# Fitting a minibinder to a helix and a strand edge of TusD

This site on TusD, a sulfurtransferase complex subunit from Gammaproteobacteria, presents two kinds of chemistry side by side. A helix and its neighbours offer nonpolar surface, while a nearby strand offers backbone hydrogen bonds amid arginines and acidic residues. Our 87-residue minibinder has to meet both. The structures and binding outcomes here are all predictions, with no affinity measurements behind them.

Target sequence: MKFALLVTGGPFQSKSCHSALSFAKAIIAHPDHELIGVFFYEDAVLVANQLSNPPRDEMNITHSWQQLAQTSGVELKVCIAAAIRRGILNEAEATRHEQAHHNLASGFTLEGLGTLIELEQQADRLVRFRP

Starting binder: GMEEDAALLLKVIVEIWDRVEKRVPGFEELVKKLPEKPVVVELPGHPPVVITPKSFESELPPAVLRELIPEIVDKAVAGFEKVKALL

Modelled complex:
Amino acid sequence: MKFALLVTGGPFQSKSCHSALSFAKAIIAHPDHELIGVFFYEDAVLVANQLSNPPRDEMNITHSWQQLAQTSGVELKVCIAAAIRRGILNEAEATRHEQAHHNLASGFTLEGLGTLIELEQQADRLVRFRP
Amino acid sequence: GMEEDAALLLKVIVEIWDRVEKRVPGFEELVKKLPEKPVVVELPGHPPVVITPKSFESELPPAVLRELIPEIVDKAVAGFEKVKALL
């Protein structure tokens, strides 16, 4: 079964990103299932902020998602409008908005909502992780 | 732990989908034309489950969902038969 995930809860005020990560790992570990992509929307886009620095004795959820992408090749898609509004920029968007800095964590890509529609069409099932 | 809950959730969701798809004639048409049309499954004493032809959402622990599979499937099947009238 081909799965896609939609994550909308922010990483600091909900378990949304943590629950989605555990579920992503369960899909990837299963021989009969495939995770074809993860889409981060609303406050969940904050997971892609490379400047996030939790206390050293806590899980860094950004690094955990980056590690999953690196080891599995899963695509981590972030809504571009929601990201820009929240100060999450790649180099191109930083240039376009005349900002000196960019902070999109590696392994994440900025995407339009049309990409979510395509992901839903390609997947057999979508699982939602709200705040 | 969270890893065990995630593995159980995966099993439960797959079973719910398998049972619903087998019991709703033409379910593939719903997936194509009304992928996000919701059926709200009311469960006495619990928060509702929201299921669409393509997606699933619940606040319930996976162990609770597992015990409620027959009721969730029965109500979801009935709800999707009503949704078919919109095709």
């Amino acid at each position: 079964m081909k799965f896609a995930l939609l994550v909308t809860g922010g990483p600091f005020q909900s378990k949304s990103c943590h629950s989605a990560l555990s579920f992503a790992k369960a899909i990837i570990a299963h021989p009969d299932h495939e995770l074809i992509g993860v889409f981060f929307y609303e406050d969940a886009v904050l997971v892609a902020n490379q400047l996030s620095n939790p206390p050293r004795d806590e899980m860094n959820i950004t690094h955990s998602w980056q590690q999953l992408a690196q080891t599995s090749g899963v695509e981590l898609k972030v809504c571009i409008a929601a990201a820009i509004r929240r100060g999450i920029l790649n180099e191109a968007e930083a240039t376009r908005h005349e900002q000196a800095h960019h902070n999109l964590a590696s392994g994440f890509t900025l995407e339009g909502l049309g990409t979510l529609i395509e992901l839903e069409q390609q997947a057999d099932r979508l699982v939602r992780f709200r705040p | 732990g969270m890893e065990e809950d995630a593995a159980l959730l995966l099993k439960v969701i797959v079973e719910i989908w398998d049972r619903v798809e087998k019991r709703v004639p033409g379910f593939e048409e719903l997936v194509k034309k009304l992928p996000e049309k919701p059926v709200v499954v009311e469960l006495p004493g619990h928060p509702p489950v929201v299921i669409t032809p393509k997606s699933f959402e619940s606040e319930l622990p996976p162990a609770v969902l597992r015990e409620l599979i027959p009721e969730i499937v029965d109500k979801a099947v009935a709800g999707f038969e009503k949704v078919k009238a919109l095709l």

The binder's first helix lays M2, A6, L9, L10 and I13 against the target's helical patch, around S22 and F23. Farther along, binder W17 and E21 meet target R125. Binder K54 and F56 pair with the backbone of target L126, while binder E36 and E57 form salt bridges with target R128 and R130, respectively. Each mutant is made from the running best, initially this starting design.

## The helix face opposite target R125

W17→I/K54→H ranks far lower than the start. Isoleucine still touches target R125, though it lacks tryptophan's flat ring. In the binder's loop, histidine keeps the hydrogen bonds to the backbone of target E120 and A123 and adds one to D124. The contacts therefore offer little explanation for the drop, and either mutation could be responsible.

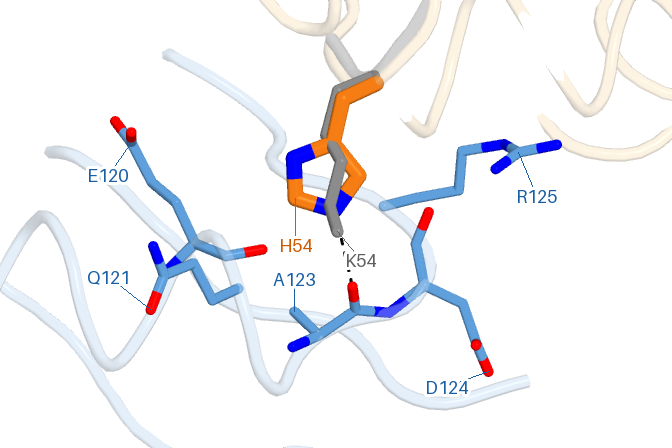
K54→H beside target E120, A123 and D124, with the old side chain in gray, the new one in orange and target residues in blue. The close-ups each come from a single predicted structure, whose polar contacts are dashed; a bond that most other predictions lack is treated as absent in the text.

G1→S/W17→F is more likely to bind, by the model, and becomes the running best. Binder position 1 makes no lasting contact as either residue. Phenylalanine lies against target R125 as tryptophan does, and the backbone of binder P53 gains a hydrogen bond to that arginine. A smaller ring may let the arginine settle toward the loop, although the two mutations are not tested separately. Both carry forward.

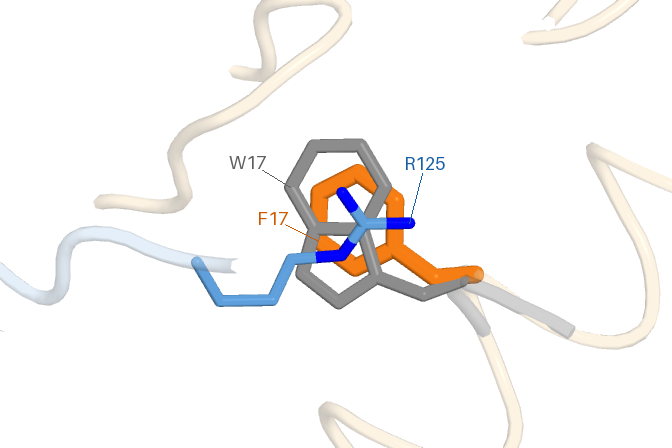
W17→F next to target R125.

## Along the first helix and across to the strand

With A6→L/F17→E, the design ranks far below the running best. The model cannot place this binder reliably, so there are no new contacts to read. Leucine may be too bulky where alanine sits against target S22, and glutamate removes the ring beside target R125. Either could disturb how the helix docks.

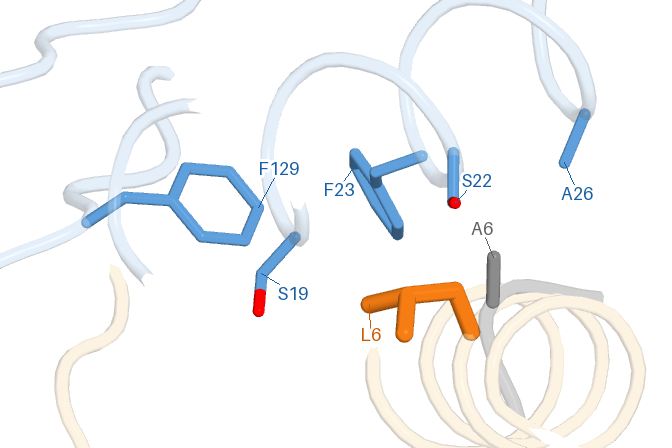
A6→L among target S19, S22, F23, A26 and F129.

A6→E/K54→R is also much less likely to bind, by the model. Glutamate reaches beyond target S22 to S19 and F23, bringing a charge against an aromatic ring. Arginine gains a salt bridge with target E120 but gives up lysine's hydrogen bonds to the backbone of Q121 and A123. Binder P53 and F56 lose their backbone bonds to the target too, which suggests a shift in docking that the new ion pair cannot repay.

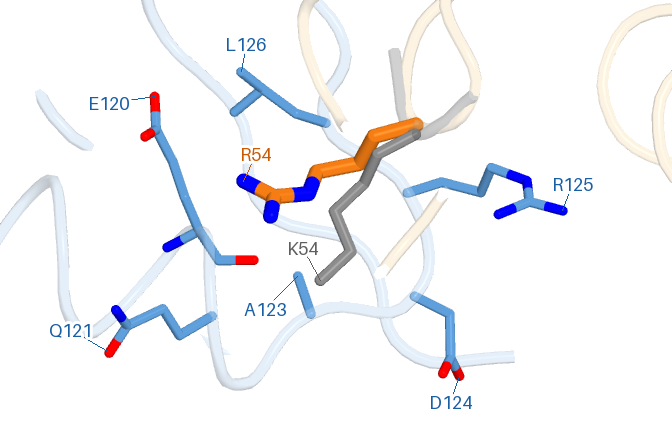
K54→R beside target E120, Q121, A123 and R125.

L10→V/F17→E falls a long way in the ranking. Binder L10 nestles among target F3, F23, A26, I27, H30 and H33, whereas the shorter valine reaches only F23 and I27. The new glutamate forms a salt bridge with target R125, but binder E21 loses its own. The likely reading is an underfilled pocket and a lost ring, with one ion pair merely traded for another.

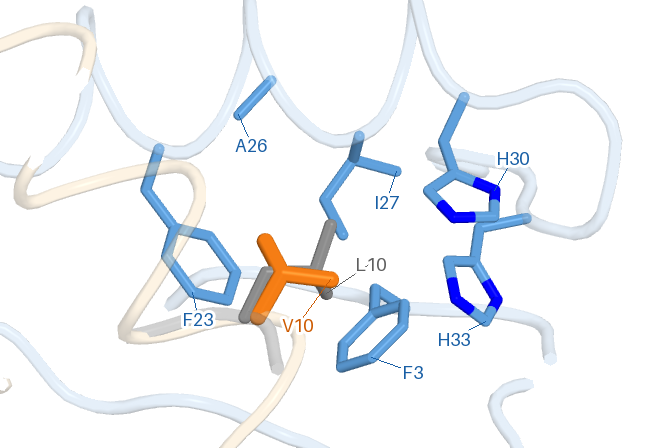
L10→V among target F3, F23, A26, I27, H30 and H33.

I13→F/E36→D ranks about level with the running best and is not kept. The ring at binder position 13 retains target V127 and exchanges F23 for F3 and R125. In the loop, aspartate preserves the salt bridge to target R128 and remains near the like charge of target E120. With some reshuffling of backbone bonds along the strand, the interface seems to accommodate this pair, which conserves nonpolar character and charge.

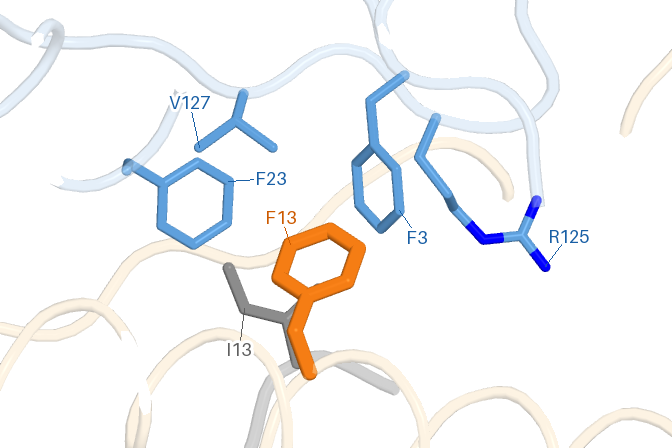
I13→F with target F3, F23, R125 and V127.

For L9→A/V14→I, the model makes binding much less likely. Alanine still touches target F23, but has far less surface to offer than leucine. Isoleucine rests against target F3 and H33, which valine only grazes, while binder L10 loses its contact with H33. Thinner cover over the aromatic ring or crowding at the pocket's rim could each contribute.

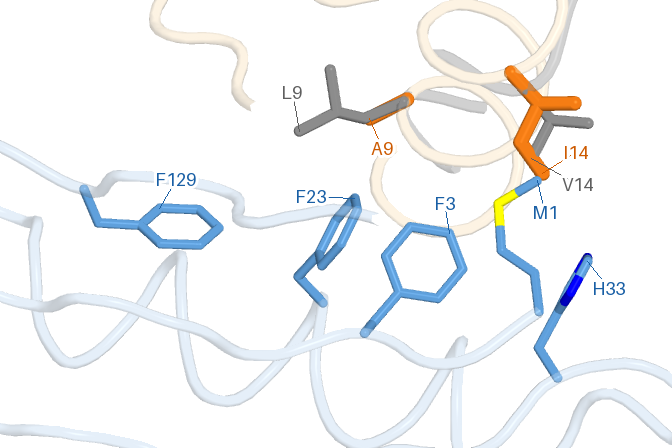
L9→A and V14→I with target M1, F3, F23, H33 and F129.

## The strand edge and the nonpolar pocket

F17→Q/K54→N ranks far lower. Glutamine hydrogen-bonds to target R125, but that arginine loses its links to binder E21 and P53 and turns to the backbone of binder T52 and S55. Asparagine keeps the bond to the backbone of target E120 without reaching Q121 or A123. Binder E36 also loses its salt bridge, so the new polar contacts appear to come at the expense of the existing network.

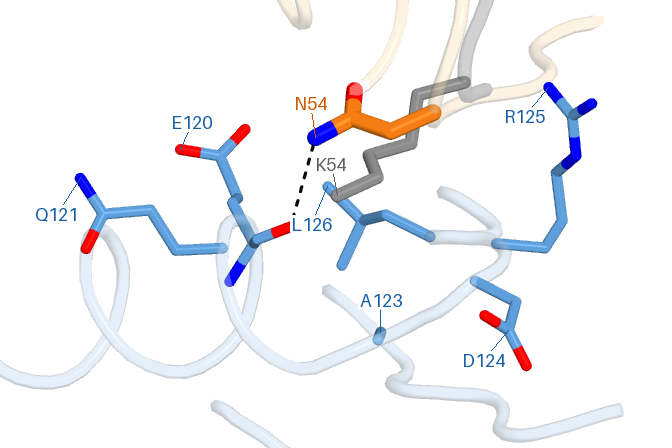
K54→N near target E120, Q121, A123 and L126.

Combining L10→V/K54→N again gives a design much less likely to bind, by the model. No dependable docking arrangement emerges. Both side chains are shorter than those they replace, so the binder may be loosening its hold on the pocket and on the target backbone near E120 together. Binder F17 is intact here and does not rescue the pair.

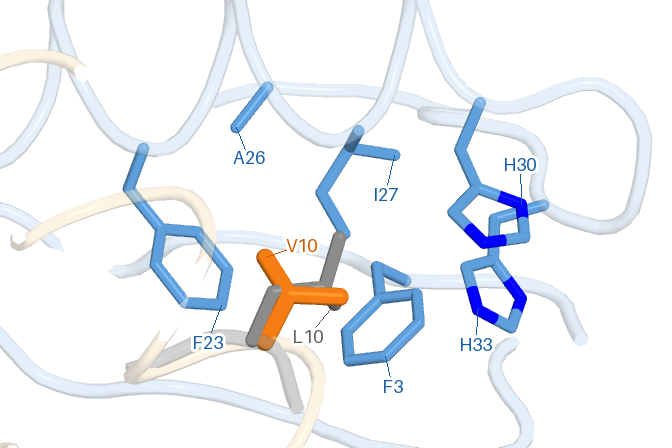
L10→V in the pocket lined by target F3, F23, I27 and H33.

F56→G/E57→P leaves the ranking essentially unchanged, and the running best stays. In the binder's third strand, glycine only brushes target L126, where phenylalanine makes a backbone hydrogen bond, and proline gives up the salt bridge to target R130. Binder S55 gains a hydrogen bond to the backbone of target L126, which may compensate. This end of the strand seems to bear little of the load.

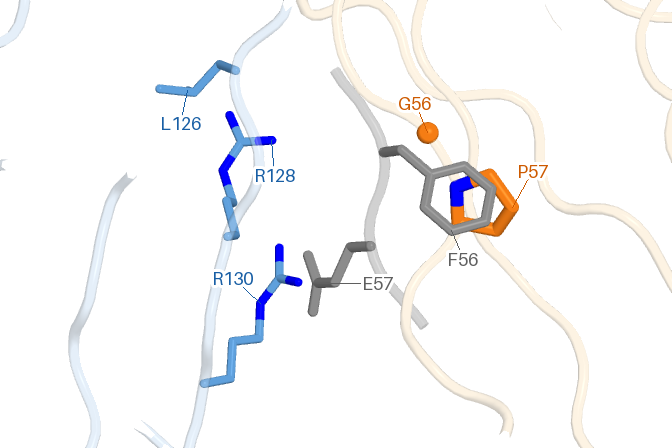
F56→G and E57→P alongside target L126, R128 and R130.

F17→E/K54→S lands far below the running best. Glutamate again takes over the salt bridge to target R125 from binder E21. Serine hydrogen-bonds to target E120 but lacks lysine's reach to Q121, A123 and D124, and binder E36 loses its bridge to target R128. Charge complementarity at position 17 looks a poor substitute for the ring, though glutamate is never tested there alone.

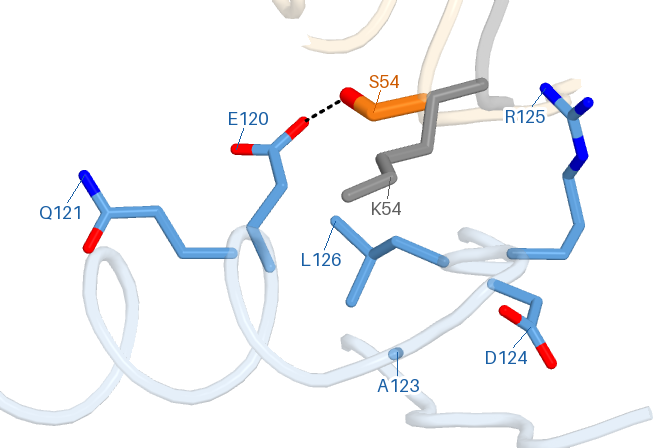
K54→S beside target E120, Q121, A123 and D124.

By the model, L10→F/E57→R is far less likely to bind. Its placement is too uncertain to assign contacts. Phenylalanine may be too broad and rigid for the pocket that leucine fills, while arginine puts a positive charge where glutamate pairs with target R130. Since an earlier mutant tolerates losing that bridge, crowding or outright repulsion is the more plausible cause.

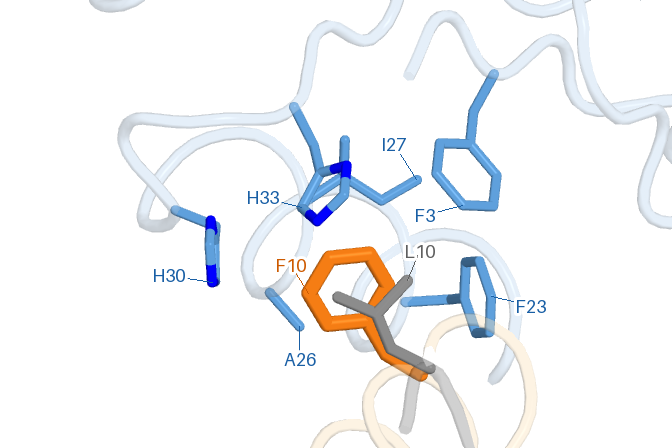
L10→F among target F3, F23, A26, I27, H30 and H33.

V14→T/K54→W ranks much lower as well. Threonine, like valine, only skims target F3 and H33, but introduces a hydroxyl near the pocket. Tryptophan lies against target E120 and L126 and keeps the main-chain pairing, while lysine's bonds to the backbone of E120, Q121 and A123 disappear. The cost could come from those bonds, the indole's bulk or the added polarity in the helix.

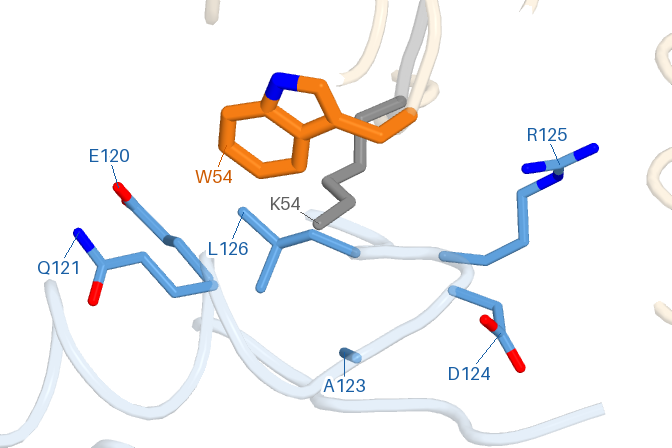
K54→W with target E120, Q121, A123 and L126.

## The rim and the centre of the interface

A7→K/V50→I ranks higher and becomes the running best, so both mutations carry forward. Lysine in the first helix only grazes target A26, as alanine does, and position 50 in the binder's second strand makes no persistent target contact. Elsewhere, binder L9 gains target F129, and the backbone of binder K54 bonds to target R125. The benefit may be indirect, but the contacts do not show which mutation supplies it.

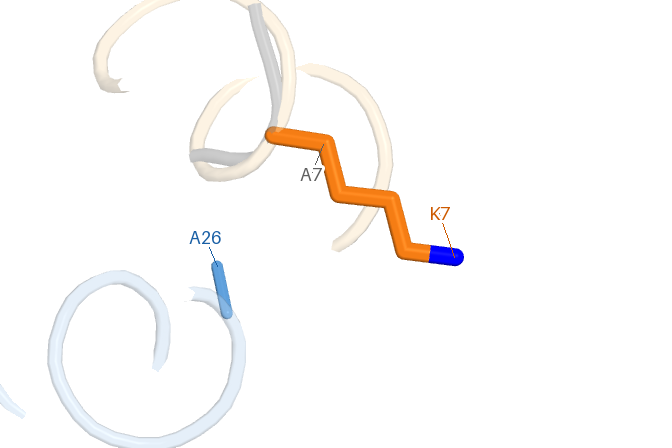
A7→K near target A26.

Against this running best, L10→M/K54→M is much less likely to bind, by the model. Methionine in the pocket keeps target F23, I27, H30 and H33 but misses F3 and A26. Methionine in the loop retains the pairing with target L126 and loses the hydrogen bonds to E120, A123 and R125. Leucine's branched shape may matter to the pocket, though the loop change could share the blame.

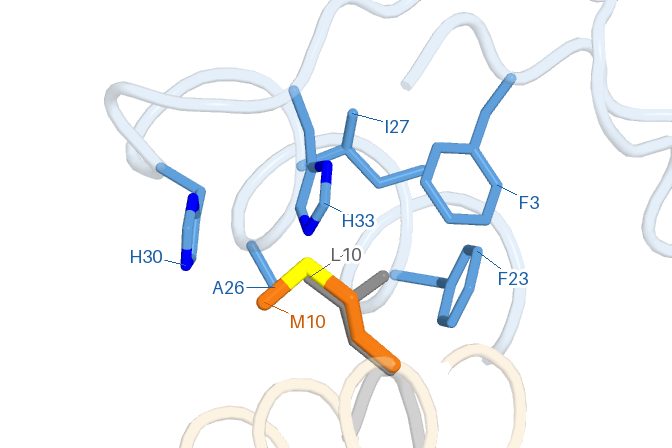
L10→M surrounded by target F3, F23, A26, I27, H30 and H33.

P44→E/K54→L comes out about even and is not adopted. Binder position 44, in a loop, has no regular target contact before or after. Leucine loses lysine's bonds to the backbone of target E120 and A123, yet rests against E120, R125 and L126 and keeps its own backbone bonds to R125 and L126. Unless the new glutamate compensates from a distance, binder position 54 does not strictly need a charge or side-chain hydrogen bonds. Their loss alone is thus an unlikely explanation for the earlier drops.

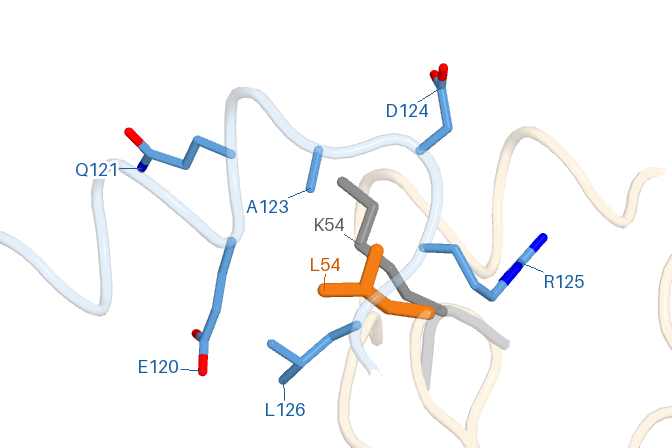
K54→L beside target E120, A123, R125 and L126.

F17→L/E57→S drops far down the ranking. Leucine still touches target R125, but the backbones of binder P53 and K54 no longer bond to that arginine. Serine keeps contact with target R128 and loses R130. Given the earlier tolerance for losing that salt bridge, suspicion falls mainly on the missing ring, which may help position the arginine.

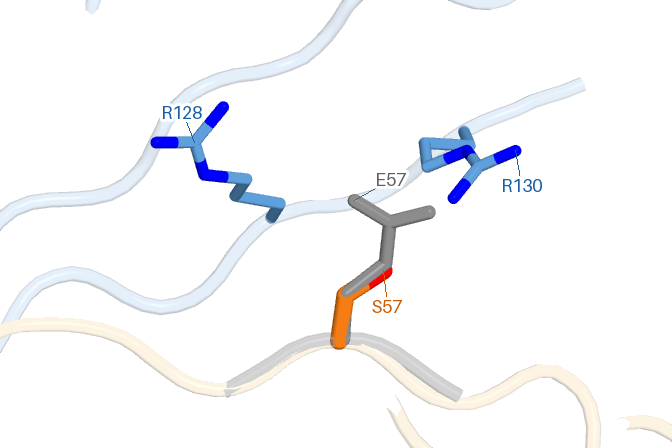
E57→S next to target R128 and R130.

L10→F/E57→D is far less likely to bind, by the model, and yields no trustworthy arrangement of the complex. Aspartate preserves the negative charge that pairs with target R130, so repulsion cannot be invoked this time. Phenylalanine at binder position 10 is common to this mutant and the earlier charge reversal, which points toward a poor fit in the pocket.

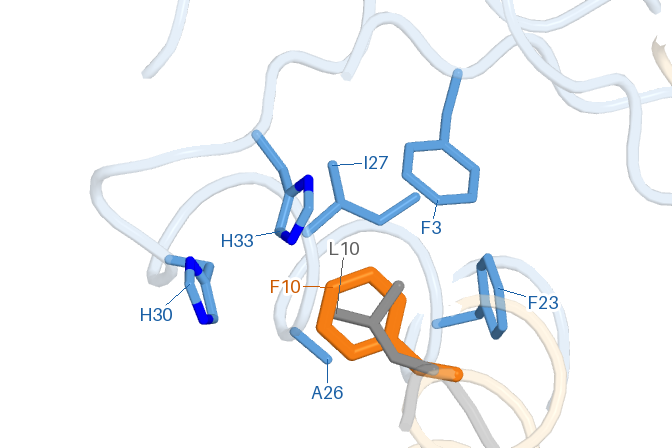
L10→F with target F3, F23, A26, I27, H30 and H33.

## What the TusD surface asks of a binder

The best design overall carries G1→S/A7→K/W17→F/V50→I. It ranks far higher than the start, and its interface is predicted with confidence.

Final binder: SMEEDAKLLLKVIVEIFDRVEKRVPGFEELVKKLPEKPVVVELPGHPPVIITPKSFESELPPAVLRELIPEIVDKAVAGFEKVKALL

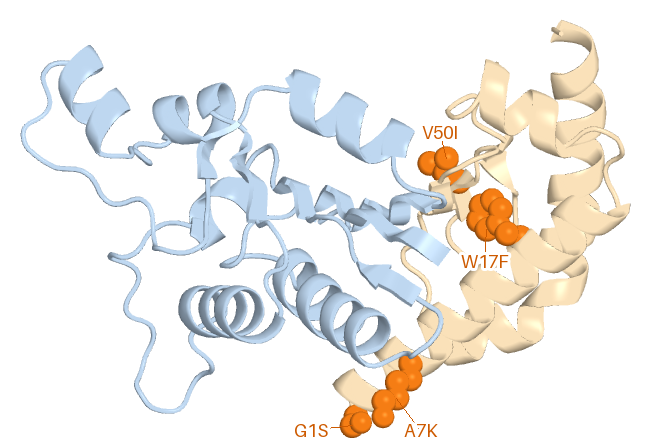
The whole final complex, with the target in pale blue, the binder in pale orange and side chains that differ from the start as orange spheres.

The predictions favor a nonpolar helix face centred on binder L10, which fills the pocket around target F3, F23 and I27. Binder L9 and a sizeable nonpolar residue at 13 flank it, with a small alanine at 6 and valine at 14. Opposite target R125, they favor phenylalanine at binder position 17, with E21 supplying the salt bridge.

Along the strand edge, the favored designs keep backbone hydrogen bonds from the binder's loop to target R125 and L126. Lysine suits binder position 54 and leucine appears tolerated. Either acidic residue at binder position 36 can pair with target R128, while binder positions 56 and 57 seem more forgiving.

Because the mutations come in pairs, these individual preferences remain inferences. The predictions argue most consistently against shortening, enlarging or reshaping the leucine at binder position 10, and against replacing the ring at 17 with an aliphatic, polar or acidic side chain, even one that makes an attractive new bond.